Editing a nanobody against a Spirosoma response regulatory domain-containing protein

Our target was a response regulatory domain-containing protein from Spirosoma: MKSDNKWVALLDEDQDDFMILQQGINTWAPNLELHWFKSFTQFEQLLQTDMNLPSSIVLNGISPTGSEIDWIKRFKLDSRLAKIPIIILTEEYWEAQNQLYRAAGVFDYQPKPVSQSDLKHFIGRISDSITI

We started from this nanobody: QVQLQESGGGLVQAGGSLRLSCATSTHLSNLALMAWFRQAPGKEREFVAVLSLELDLSDYANSVKNRFTISRDNAKNTVYLQMNSLKPEDTAVYYCAAELKDRRRSSGSAADNWGQGTQVTVSS

Structure prediction before any mutation:
Amino acid sequence: MKSDNKWVALLDEDQDDFMILQQGINTWAPNLELHWFKSFTQFEQLLQTDMNLPSSIVLNGISPTGSEIDWIKRFKLDSRLAKIPIIILTEEYWEAQNQLYRAAGVFDYQPKPVSQSDLKHFIGRISDSITI
Amino acid sequence: QVQLQESGGGLVQAGGSLRLSCATSTHLSNLALMAWFRQAPGKEREFVAVLSLELDLSDYANSVKNRFTISRDNAKNTVYLQMNSLKPEDTAVYYCAAELKDRRRSSGSAADNWGQGTQVTVSS
Repeated sequence: MKSDNKWVALLDEDQDDFMILQQGINTWAPNLELHWFKSFTQFEQLLQTDMNLPSSIVLNGISPTGSEIDWIKRFKLDSRLAKIPIIILTEEYWEAQNQLYRAAGVFDYQPKPVSQSDLKHFIGRISDSITI
Repeated sequence: QVQLQESGGGLVQAGGSLRLSCATSTHLSNLALMAWFRQAPGKEREFVAVLSLELDLSDYANSVKNRFTISRDNAKNTVYLQMNSLKPEDTAVYYCAAELKDRRRSSGSAADNWGQGTQVTVSS
């Protein structure tokens, strides 16, 4: 590919989430590429190649031991990966979890979008994570 | 299911200190995090403090930062909230809450496990 387009990793088991987010990116951030990974293992396999790292990571529903914290901890310990902004999508918002994710260095934590207005806002947050 | 029991609330003069305790029915190693919330009359429940038991990482609401400290005692399966320099606006029922390591994310907007609360009243 000739393009120097930045790309976003989506770690999410749900194909519908991917399709919705892809539509949002196509509409409001068409300069970003979205790559879907159904598991941490699939994503970690990519990281062993010579490919460019993602500009942002969106995590959803992948919780090997009841939270994404252990996986985020591994990421933050790797100097190559530690600066990549991480955004958490959740089925149900909990302020204590938000505070903890922010203390762990997560860029943003919010509920899955349920309207087109929500989706536009979320795409904006992804763009914000990349420009900062 | 985890049972949580708060204690240590009471009446205290402004500027005073209290330590709240949250005893759990399980080893703290089975929990991902513990948090404190509070609710004053006529207000919504608000976040106070959180401790990641896995990462030893804590955070606080801005209104209590530098005055409150969350800590734990693994031997007693207990998490504490040390409250210093108390102000009348700290008056509330304080609740502890926990998230288990194996918790599914199908719960409502609150943690799966809450205590019954302990009253803290700060007089001027």

Every structure and outcome here was computed, and none was measured.

The first candidate carried R103W/A110P/A111G in CDR3, numbered sequentially along the chain, and its predicted affinity was much higher. The starting nanobody had no reliable placement on the target. Now W103 lay against target G66 and E92 and hydrogen-bonded to the G66 backbone, P110 rested on target E92, W94 and Q97, and G111 grazed W94. A broad indole and a rigid proline may have settled the loop, though no single edit could be credited. This became the baseline.

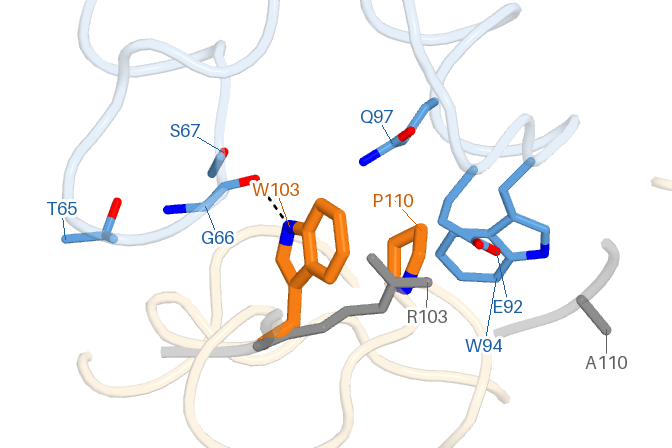
Here are R103W and A110P near target G66, E92, W94 and Q97, with old side chains gray, new ones orange and target residues blue. Dashes in these pictures mark polar contacts in a single prediction; some don't hold up in repeat predictions, and the text doesn't count them.

Next came D102S/R104T/R105S, also in CDR3, and predicted affinity was far lower. In the baseline, R104 formed a salt bridge with target E68, R104 and R105 hydrogen-bonded to the target backbone at G66 and P64, respectively, and D102 only brushed target T65. The candidate had no dependable pose, perhaps because short side chains could not reach where the arginines had.

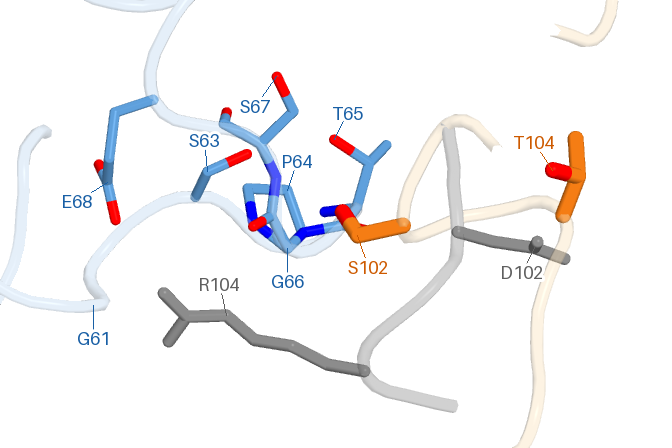
R104T and D102S are laid onto the earlier pose, beside target T65, G66 and E68.

With S52T in CDR2, predicted affinity dropped sharply. S52 had sat against target L100, and with threonine the complex could no longer be modelled convincingly. The edit added just a methyl group, which suggested very little spare room there.

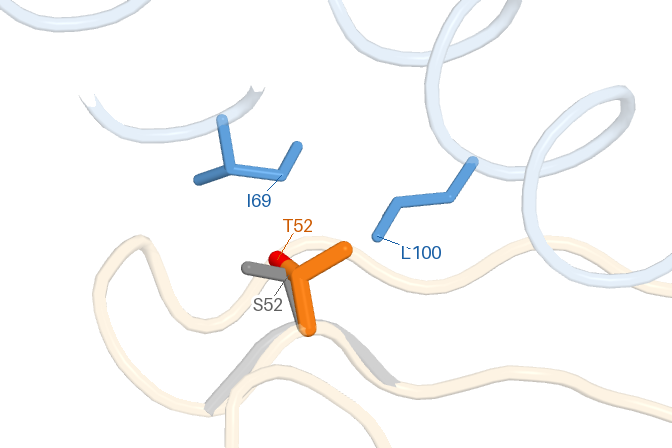
S52T is overlaid on the earlier pose near target I69 and L100.

S58N, further along CDR2, left predicted affinity about the same. Serine had made no consistent contact, and asparagine merely skimmed target A103, as might be expected at the interface's edge. Binder W103 also lost its packing against target G66. The baseline kept serine.

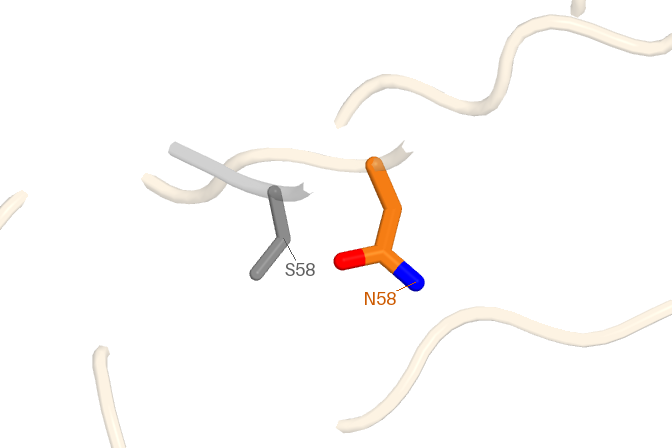
S58N appears with no target residue close enough to draw.

For L33Y/L57D/G111A, spanning all three CDRs, predicted affinity was much lower. L33 had contacted target W94 and L100, L57 had covered target L100, A103 and A104, and G111 had lightly touched W94. No credible pose remained. Putting charged aspartate on a nonpolar patch was a plausible cause, but added bulk at the other two positions could also have mattered.

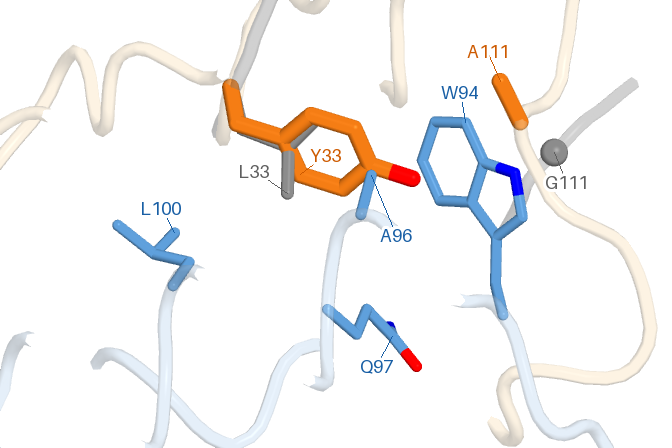
L33Y and G111A are placed on the earlier pose, by target W94, Q97 and L100.

W103I, alone in CDR3, also gave far lower predicted affinity. Tryptophan's hydrogen bond to target G66 and its packing on G66 and E92 gave way to a glancing contact with target P64. The pose shifted, and binder R104 lost its contacts with target G61 and G66. Isoleucine has neither a flat ring nor a side-chain NH, so the indole probably helped position the loop.

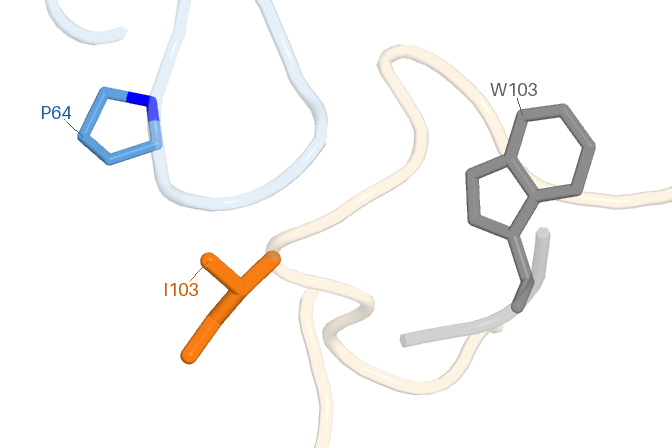
W103I is shown near target P64, with the old binder laid onto the new pose.

When the CDR3 edit was E99F, predicted affinity fell steeply. Glutamate had leaned on target Q97 and hydrogen-bonded to it, whereas the candidate had no trustworthy placement. Phenylalanine could not supply that bond and may have been too bulky.

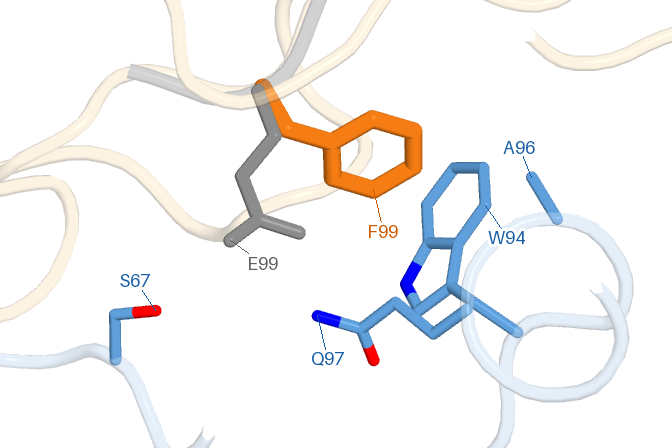
E99F is seen with target S67, W94, A96 and Q97.

Back in CDR2, D59N gave higher predicted affinity. Aspartate had simply rested against target A103. Asparagine kept that contact, packed against target Q99 and hydrogen-bonded to both its side chain and its backbone. An amide can donate hydrogen bonds where a carboxylate cannot, which likely explained the gain, even though binder W103 stopped packing against target G66. D59N joined the baseline.

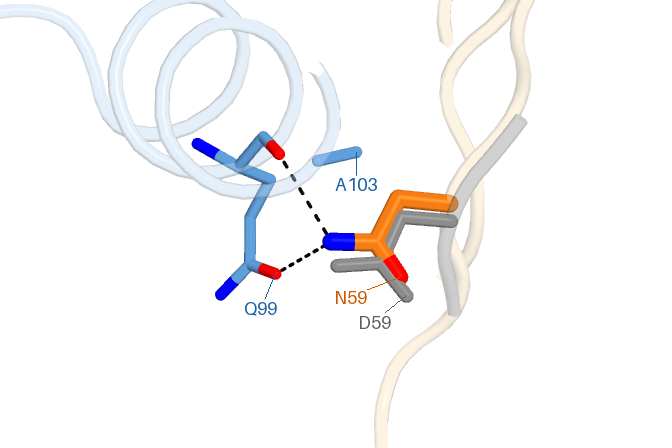
D59N sits beside target Q99 and A103.

Predicted affinity was essentially unchanged by E54N in the same loop. Glutamate had been close to the similarly charged target D70, and asparagine hydrogen-bonded to that residue instead. The exchange looked favorable, so the contacts did not explain the flat result. The edit was not kept.

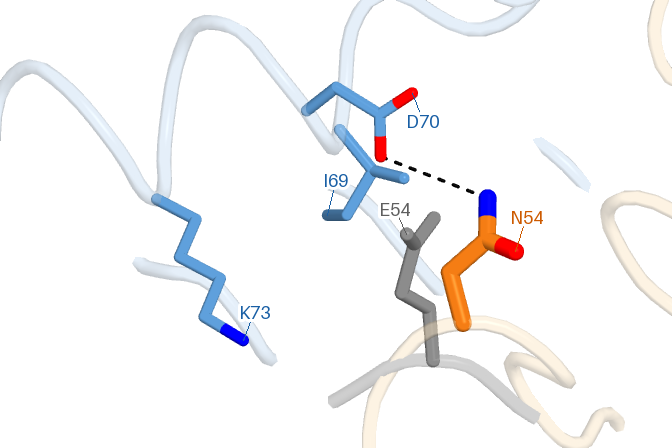
E54N is drawn with target I69, D70 and K73.

In CDR1, L33T made predicted affinity much lower. Leucine had spanned target W94, Q97 and L100, while threonine reached only W94. Binder A35 gained a contact with W94, but binder P110 lost its contact with Q97. The shorter, more polar side chain apparently left this patch underfilled.

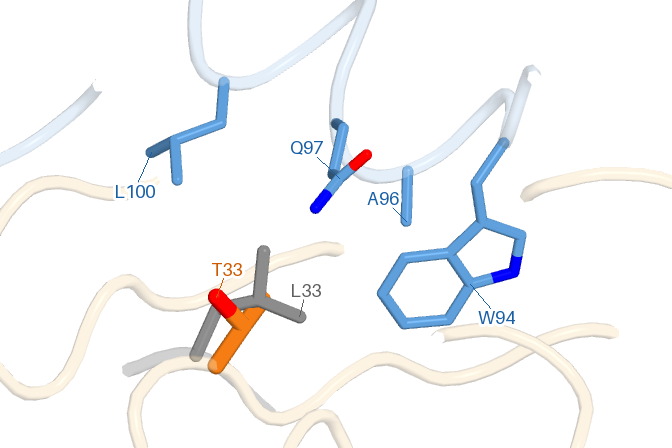
L33T faces target W94, A96, Q97 and L100.

At the same position, L33M held predicted affinity about level. Methionine retained leucine's partners and added target I69 and A96, while binder S109 gained a hydrogen bond to target E92. A flexible nonpolar chain seemed to fit, although the extra contacts brought no clear benefit. Leucine stayed.

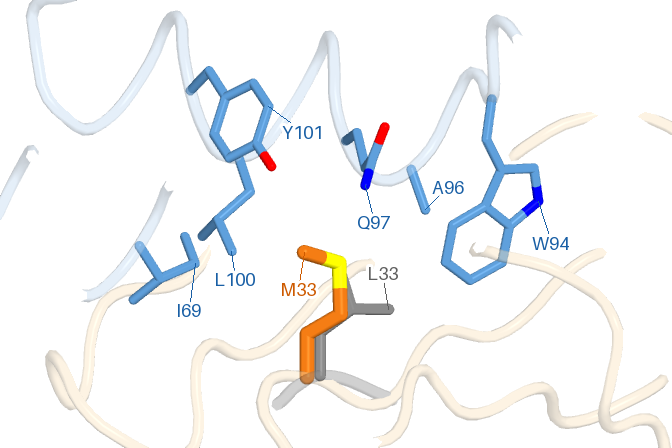
L33M is pictured among target I69, W94, A96, Q97 and L100.

The candidate A35G/L57T/G108N, with an edit in each CDR, had far lower predicted affinity and could not be placed with confidence. A35 and G108 had only grazed target A96 and E92, respectively, whereas L57 had lain across target L100, A103 and A104. Losing that leucine was the natural suspect, but it was never tested alone.

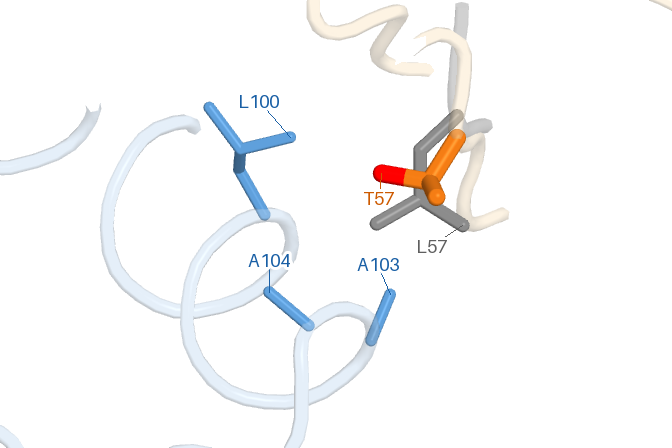
L57T appears next to target L100, A103 and A104.

With L33F in CDR1, predicted affinity was lower. The ring kept leucine's contacts and added target A96, but binder E99 lost its hydrogen bond to target Q97, and binder P110 and R104 lost their packing against target Q97 and G61, respectively. A rigid ring may have fitted only by disturbing the rest of the interface.

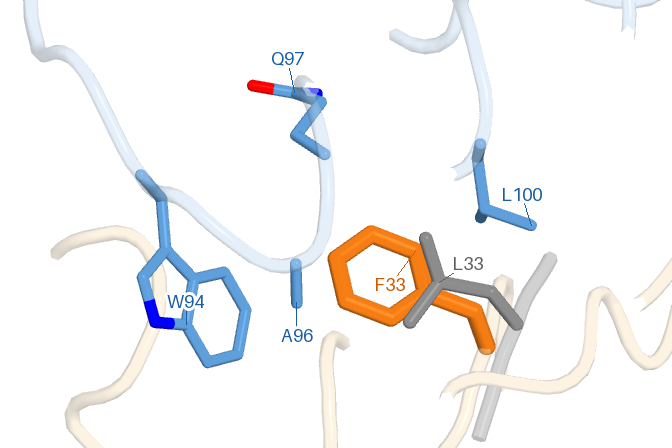
L33F is displayed with target W94, A96, Q97 and L100.

N59D/E99V/D102S, across CDR2 and CDR3, sent predicted affinity far lower, and no reliable pose emerged. It removed the side chains that hydrogen-bonded to target Q99 and Q97, along with one that brushed target T65. N59D alone would have restored the previous baseline, which did have a pose, so one or both CDR3 edits presumably contributed.

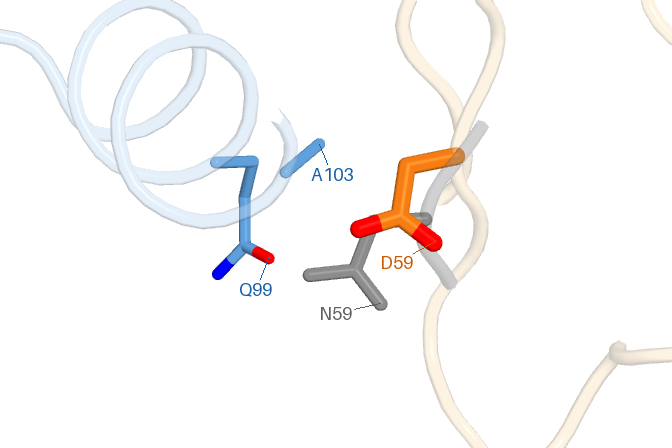
N59D is viewed alongside target Q99 and A103.

Predicted affinity for L33W/N59H/G111F, again touching each CDR, was much lower. Larger rings replaced the leucine on target W94, Q97 and L100, the asparagine bonded to target Q99, and the glycine beside W94. The binding mode became uncertain, possibly through crowding, though the effects could not be separated.

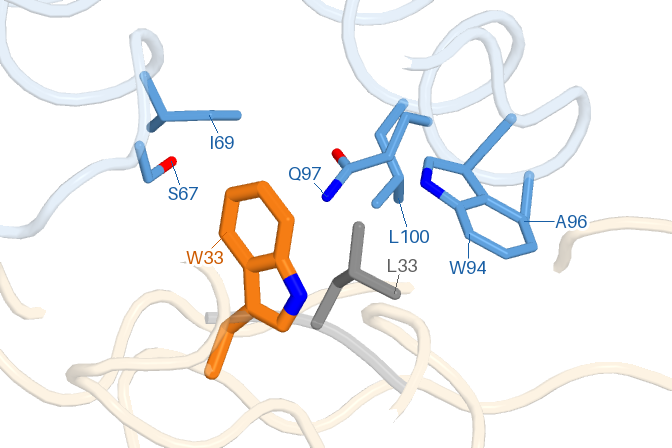
L33W is set among target I69, W94, Q97 and L100.

L55I in CDR2 yielded higher predicted affinity. Both leucine and isoleucine nestled against target I69 and K73, so the contacts did not account for the difference, although the changed branching may have suited that surface. The edit entered the baseline.

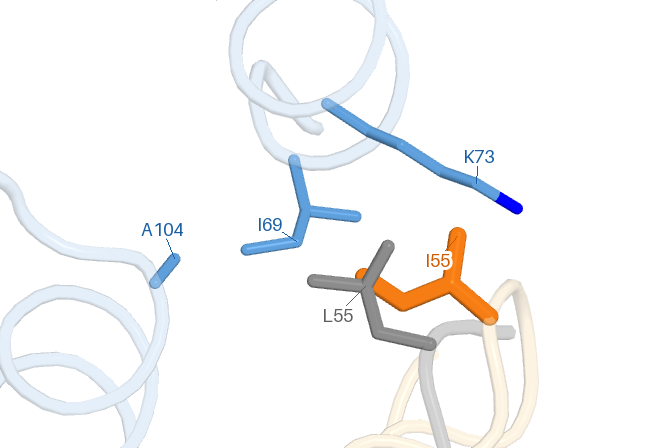
L55I lies near target I69, K73 and A104.

The best design overall thus carried L55I/D59N/R103W/A110P/A111G, with a confidently modelled interface and much higher predicted affinity than the start: QVQLQESGGGLVQAGGSLRLSCATSTHLSNLALMAWFRQAPGKEREFVAVLSLEIDLSNYANSVKNRFTISRDNAKNTVYLQMNSLKPEDTAVYYCAAELKDWRRSSGSPGDNWGQGTQVTVSS

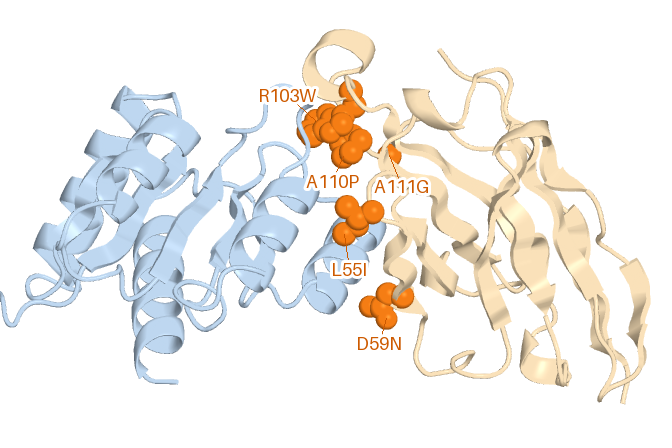
The whole final complex shows the target in pale blue, the binder in pale orange and side chains that differ from the start as orange spheres.

So what did this target want? The predictions favored nonpolar cover over target W94, A96 and L100, supplied by binder L33, V50, L57, A97 and P110 and by framework F37, F47 and W114. Binder position 33 suited leucine or methionine, and position 55 favored isoleucine over leucine. Around that core, they favored binder N59 donating hydrogen bonds to target Q99, binder E99 accepting one from target Q97, and W103 and R104 in CDR3 meeting the target's loops at G66, E91 and E92.

The predictions argued against threonine or an aromatic ring at binder position 33, extra bulk at 52, phenylalanine at 99 and isoleucine at 103. More tentatively, since those edits came in groups, they disfavored polar replacements for L57 and shortening the CDR3 arginines at 104 and 105.